# A nanobody against a lipocalin-like domain-containing protein from Bacteroidales

Target sequence: MVCMTWGCDKKWPINGNLDGYWQLMTVETKANGTKTDCHRMYMGIQLHMVELTDLGGNGYKSFFGEFSYDEDQDIVIIKNLKGKNATSDDGQLAAIPDLNPYGINAQETVFKVVKADGKALILESDYARLTLRSF

Starting nanobody, numbered sequentially along the chain: QVQLVESGGGLVQAGGSLRLSCAASGRNFSGYSFGWFRQAPGKEREFVAVVGPSESSTDYAHSVKGRFTISRDNAKNTVYLQMNSLKPEDTAVYYCAVSDSARFMFMFGYWGQGTQVTVSS

The two are predicted to dock like this:
Amino acid sequence: MVCMTWGCDKKWPINGNLDGYWQLMTVETKANGTKTDCHRMYMGIQLHMVELTDLGGNGYKSFFGEFSYDEDQDIVIIKNLKGKNATSDDGQLAAIPDLNPYGINAQETVFKVVKADGKALILESDYARLTLRSF
Amino acid sequence: QVQLVESGGGLVQAGGSLRLSCAASGRNFSGYSFGWFRQAPGKEREFVAVVGPSESSTDYAHSVKGRFTISRDNAKNTVYLQMNSLKPEDTAVYYCAVSDSARFMFMFGYWGQGTQVTVSS
């Protein structure tokens, strides 16, 4: 009971400590344990949306898609990622190799939330462990 | 100081139309994305539509696609939502939003106070 007003309802943010802007710091792939230091790459989480953005000039594409957080199981689902610049591309999903720099190798990816304290975010799937810091 | 002010809400019969407007002030947002969101009582705020800096860069929630059209007028720093074929389930407070920066298209940091849309059966 932290809200004392008549107008207080569950508007913002709905993802708890996961909501907001995150800099992707490292991607560690599980197959061989390769850990990649990322340069100015970002994940934005807001409502039921996720955005993956390359602002580092790395030559990667940028994407948006669906985000859901199951607080009871402490898992995240990211799916239906599409390129941000496609104006006529309704429903055309991103090519998997274009998602690999962000630590994603499937059209639907389930992440366990390893850490989410508002400053650090660690997400782990069968493919990769992503370390993010608040931006 | 950035302000977003929605207008155009009201009571309308099912099958009717409304046009929402959102005037932004305090900054030139021509390089930013605008979005519309809505929230019905007891529900989470949900995405409705977004338009990027290029007016042809749009996306819509599945539930409104084909019925709603987002547009923008950069000279007026204003975004619009044309809502046609309204249904009772479209009843909600509609919120205008602008992206936090020109670098993120779908991450919104500026929000209006909302305008009520009520669709009666």

All structures and outcomes here are computed predictions, not measurements.

## 1. D59E/F104R/F108W

Should the binder carry D59E/F104R/F108W, its predicted affinity falls, and the starting design remains the baseline. There, CDR2 residue D59 rests against target F64. In CDR3, F104 nestles among target Y21, Y42, E51, T53, L55 and F135, while the F108 backbone hydrogen-bonds to target Q46.

The candidate has no reliable pose. Arginine seems ill suited to the largely aromatic and aliphatic surroundings of F104, but the three changes cannot be separated.

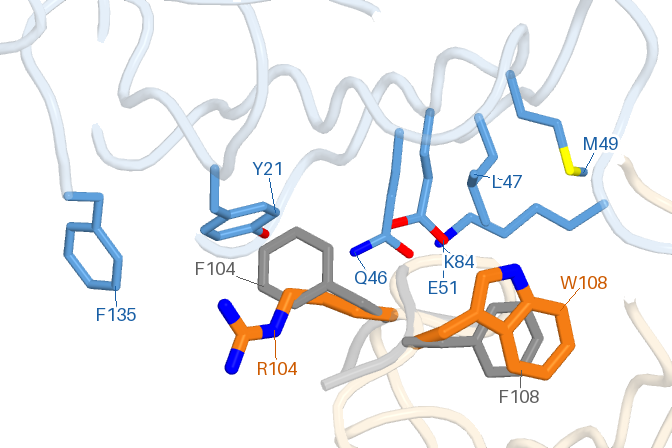
F104R and F108W near target Y21, Q46 and F135, with old side chains gray, new ones orange and target residues blue. In every panel, a dashed line is a polar contact in that particular model; the description keeps to bonds found in a majority of the models.

## 2. M105L

Per the model, M105L probably boosts affinity for the target. Both methionine and leucine at this CDR3 position hydrogen-bond to target E51 through the backbone, and binder F104 loses its packing against E51. The contacts do not explain the gain, though the less flexible leucine may help settle the loop. M105L enters the baseline.

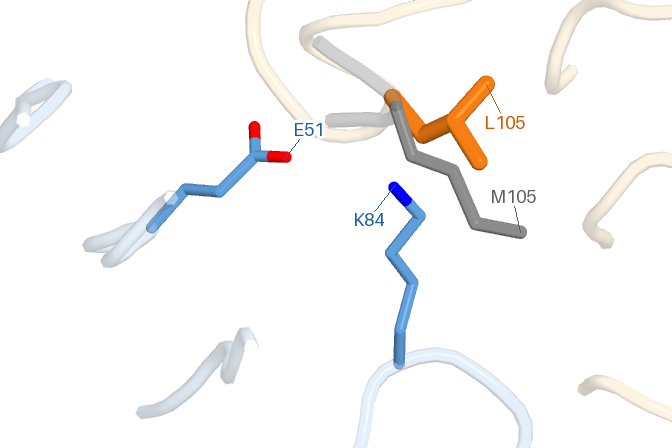
M105L beside target E51 and K84.

## 3. A102P

Judged against the baseline, the A102P candidate's predicted hold on the target is far looser. Binder A102, in CDR3, makes no consistent target contact, yet with proline no dependable pose emerges. Proline restricts the backbone and removes an amide hydrogen, so it may distort the loop that presents the neighboring contact residues. Alanine stays.

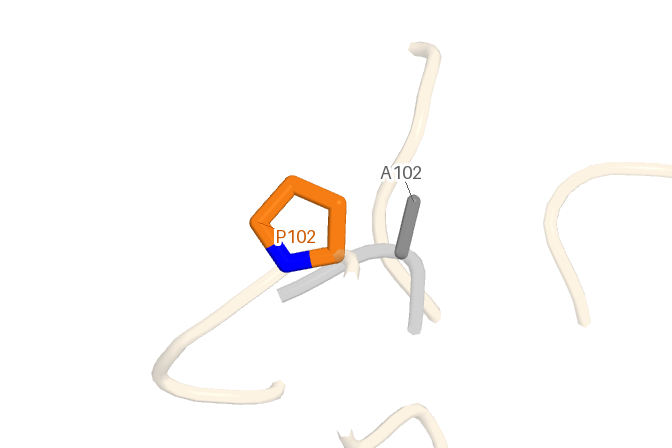
A102P, with no target residue near enough to draw.

## 4. F104A/L105T/F108L

For F104A/L105T/F108L, the model expects binding to fall sharply, and it cannot place the binder with confidence. In the baseline, binder F104 fills the site around target Y21, Y42 and F135, L105 bonds to target E51, and F108 bonds to target Q46 while leaning on M49. Removing two aromatic rings plausibly costs much buried surface, although threonine could contribute too. None of the changes is kept.

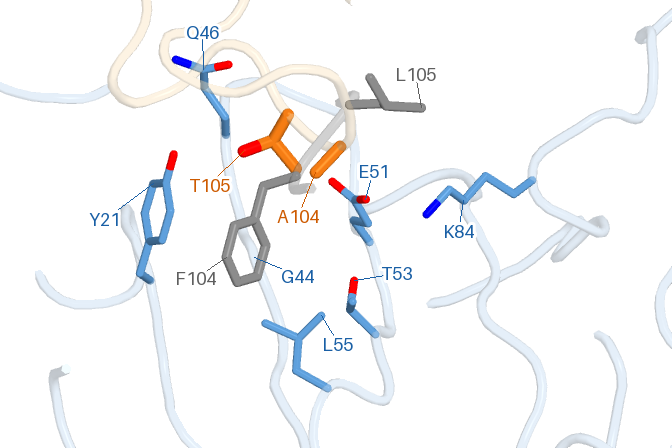
F104A and L105T, overlaid on the earlier pose, near target Y21, E51 and L55.

## 5. F29L/E55A/R103A

With F29L/E55A/R103A, the binder's predicted affinity rises. Its positions 29 in CDR1 and 55 in CDR2 have no persistent target contact before or after. In CDR3, R103 lies against target L55 but also near the like charge of target R40. A103 keeps the L55 contact, avoids that charge pairing and adds a backbone hydrogen bond to target K84.

Elsewhere, binder S57 meets target A86, and binder F104 leaves target T53. Relief of repulsion is a possible explanation, but this candidate isolates no single change. All three join the baseline.

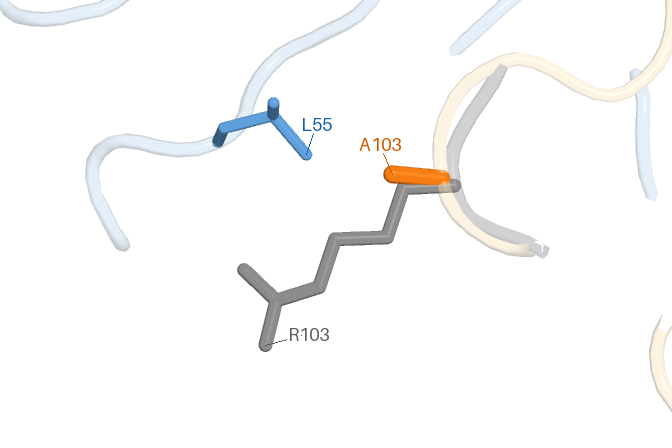
R103A beside target L55.

## 6. S56E/F106H/F108Y

Per the model, S56E/F106H/F108Y probably lowers affinity greatly, leaving no reliable pose. In the baseline, CDR2 residue S56 only grazes target A86. CDR3 residue F106 bonds through its backbone to target E51 and packs against E51, F64 and K84, while binder F108 lies on target M49. Each replacement is more polar, and burying polar groups without partners may be costly. The set is discarded.

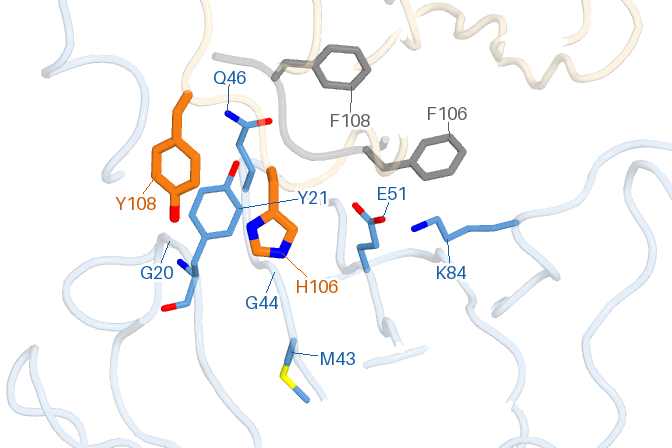
F106H and F108Y, overlaid on the earlier pose, near target Q46, E51 and K84.

## 7. D100A

Against the baseline, the D100A candidate's modelled grip is much looser. Binder D100, in CDR3, both packs against target Y21 and hydrogen-bonds to it. Alanine has no side-chain acceptor to offer a tyrosine hydroxyl, and the candidate lacks a trustworthy pose. The carboxylate appears to be a polar anchor, so aspartate stays.

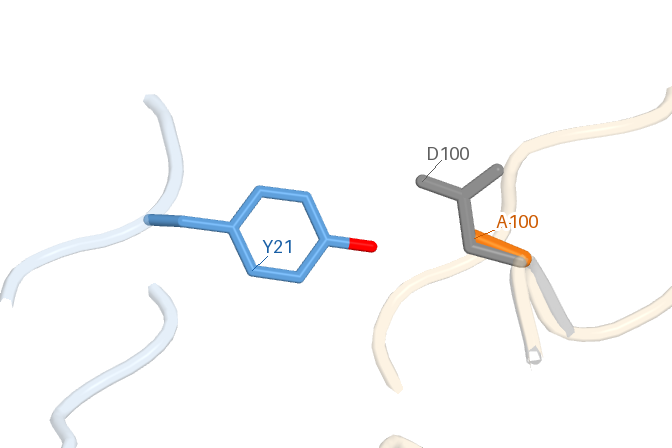
D100A, overlaid on the earlier pose, beside target Y21.

## 8. S56G/A103R/L105P

For S56G/A103R/L105P, the model expects a steep drop in binding and finds no convincing pose. Binder S56 has little contact to lose, whereas the backbones of binder A103 and L105 bond to target K84 and E51, respectively. Proline is a natural suspect, since it cannot donate a backbone hydrogen bond and may bend this stretch of CDR3, but it is not tested alone. The baseline stands.

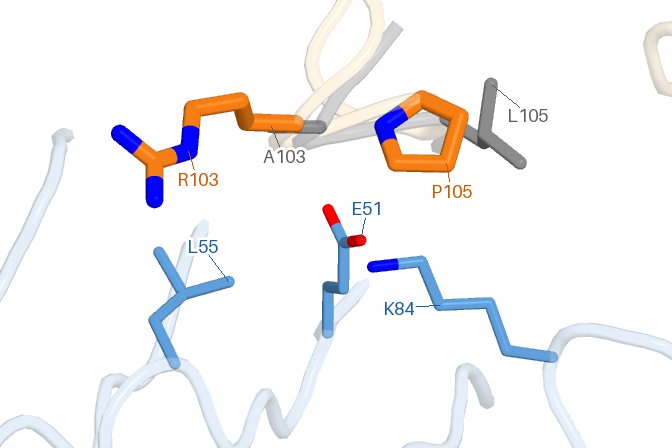
A103R and L105P near target E51, L55 and K84.

## 9. F106L

Should the binder carry F106L, its computed affinity falls a long way, with no dependable pose remaining. Leucine preserves hydrophobic character but replaces the flat ring lying against target E51, F64 and K84 with a smaller, branched group. This suggests that the site reads shape as well as hydrophobicity. Phenylalanine is retained.

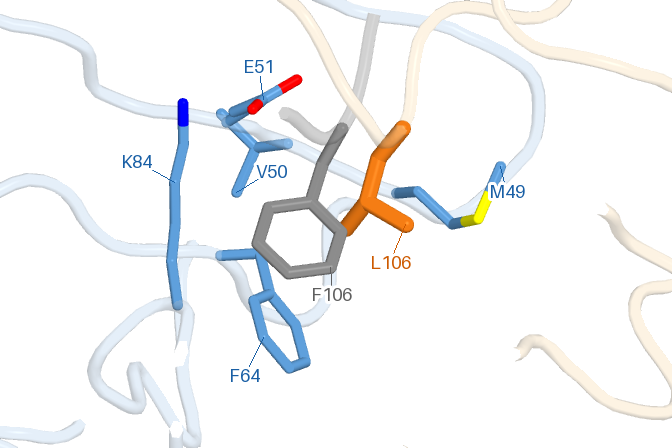
F106L near target E51, F64 and K84.

## 10. L105Y

Per the model, L105Y probably weakens binding severely. Tyrosine keeps the backbone bond to target E51 and adds packing against target K84. However, binder A103 loses its hydrogen bond to K84, binder S57 leaves target A86, and binder F108 leaves target M49. The bulky ring seems to win its contact by unsettling others, and leucine stays.

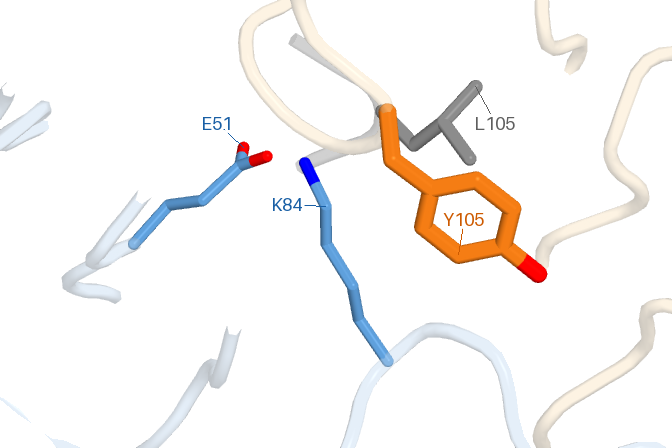
L105Y beside target E51 and K84.

## 11. F104W

Compared with the baseline, the F104W candidate has a far looser predicted hold. Like phenylalanine, tryptophan touches target Y21, Y42 and E51, but it exchanges L55 and F135 for G44 and T53. The larger ring apparently sits differently, giving up hydrophobic partners for a glycine and a small polar residue. The change is dropped.

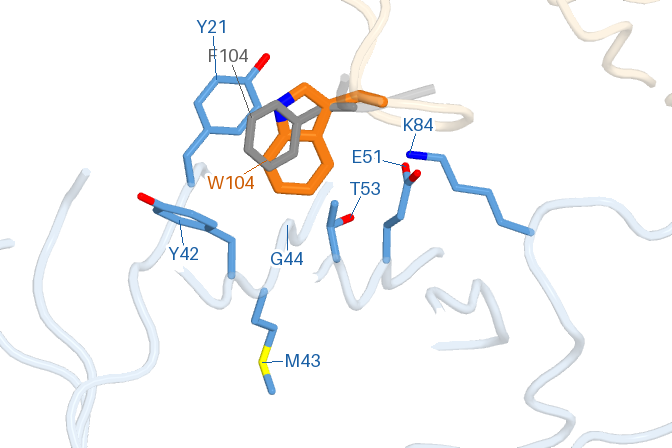
F104W among target Y21, Y42, G44, E51 and T53.

## 12. A103R

For A103R, the model expects binding to hold about steady. Arginine keeps the packing against target L55 but loses the backbone bond to target K84. Binder F104 regains target T53, and binder S57 leaves target A86.

This reversal suggests that R103A alone does not account for the gain in candidate 5, pointing toward F29L, E55A or the combination. The baseline keeps alanine.

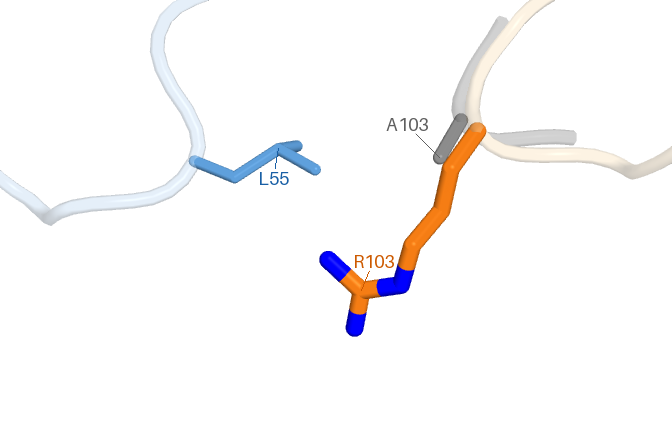
A103R beside target L55.

## 13. S56G/A103E/F106I

With S56G/A103E/F106I, predicted affinity falls. The pose shifts, and binder G56 brushes target T87 and S88 as well as A86. Binder E103 preserves alanine's contacts with target L55 and K84. Binder I106 retains target E51 and F64 and picks up M49 and V50, but no longer reaches K84.

Binder F104 also gains target T53 and binder L105 gains target F64, while binder S57 loses target A86. Losing the ring at binder position 106 may outweigh the new contacts, though the cause is not isolated. The baseline is unchanged.

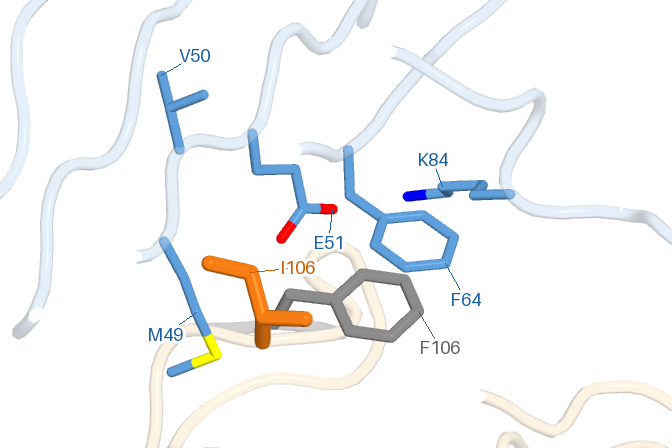
F106I near target M49, V50, E51, F64 and K84.

## 14. G52L

Per the model, G52L probably strengthens binding. Glycine at this CDR2 position makes no lasting target contact, and leucine only just reaches target K84, while binder S57 loses target A86. Such light contact hardly explains the gain; leucine may instead fill space or steady the binder's loops. G52L joins the baseline.

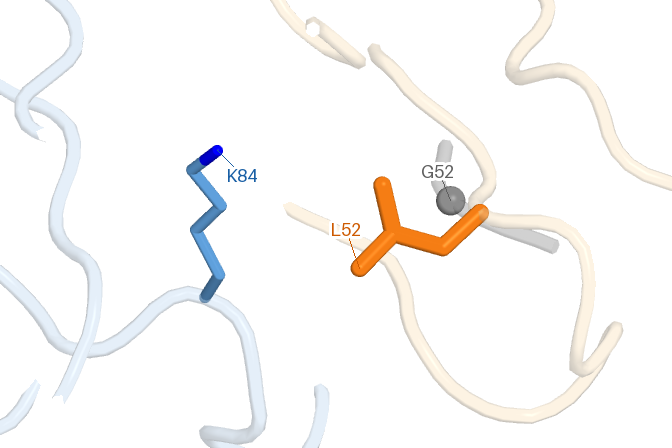
G52L beside target K84.

## 15. F106N

Judged against the baseline, the F106N candidate's predicted hold is much looser. Asparagine keeps the backbone bond to target E51 and still touches E51 and F64, but loses K84. Binder F104 also loses its contact with target E51. A small polar amide evidently cannot replace the ring, in keeping with the other substitutions at this position. Phenylalanine stays.

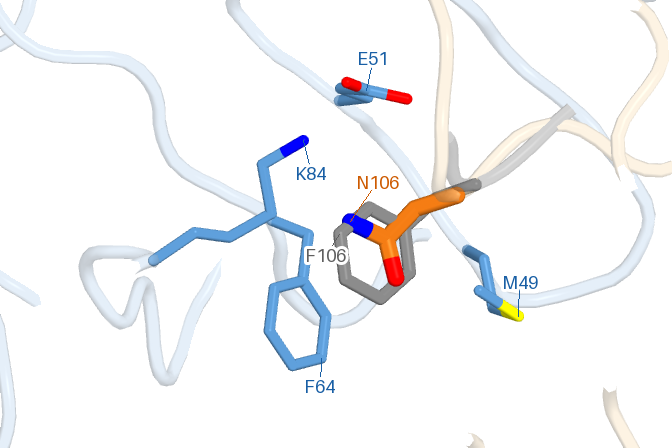
F106N near target E51, F64 and K84.

## The best design

Candidate 14 is the best overall, carrying F29L/G52L/E55A/R103A/M105L. Its predicted binding is far better than that of the starting design, and its modelled interface is moderately confident.

Final sequence: QVQLVESGGGLVQAGGSLRLSCAASGRNLSGYSFGWFRQAPGKEREFVAVVLPSASSTDYAHSVKGRFTISRDNAKNTVYLQMNSLKPEDTAVYYCAVSDSAAFLFMFGYWGQGTQVTVSS

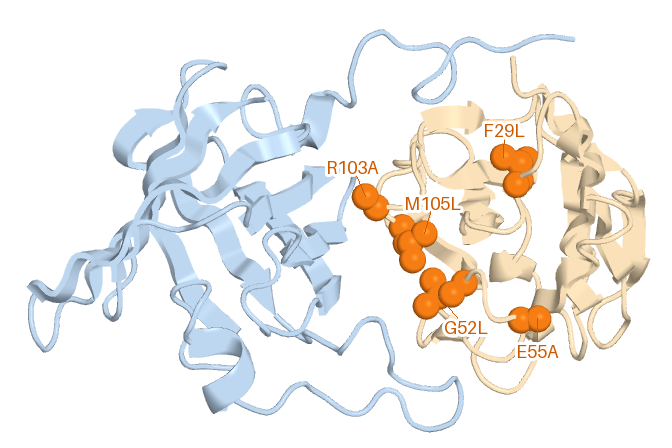
The final complex, with the target pale blue, the binder pale orange and side chains that differ from the start as orange spheres.

## What this target wants

The predictions favor a largely hydrophobic CDR3 laid against the target's strands, with backbone hydrogen bonds from binder positions 105 and 106 to target E51 and from 108 to target Q46. They favor phenylalanine at 104 for the site around target Y21, Y42, L55 and F135, phenylalanine at 106 against target F64 and K84, and aspartate at 100 for target Y21. Leucine suits binder positions 52 and 105, while 103 accepts alanine or arginine.

Other contacts are present but not tested individually. Binder M107 lies against target Y21 and G44 through Q46, and binder F108 against M49. Framework F37 and F47 also cover target M49, framework R45 and W111 flank target W12, and CDR2 residues T58 and D59 make polar links to target S88 and K82, respectively.

The predictions disfavor proline at binder position 102 and possibly 105, larger rings at 104 or 105, removal of the carboxylate at 100, and aliphatic or polar replacements at 106. They favor preserving the aromatic anchors and adjusting the residues around them.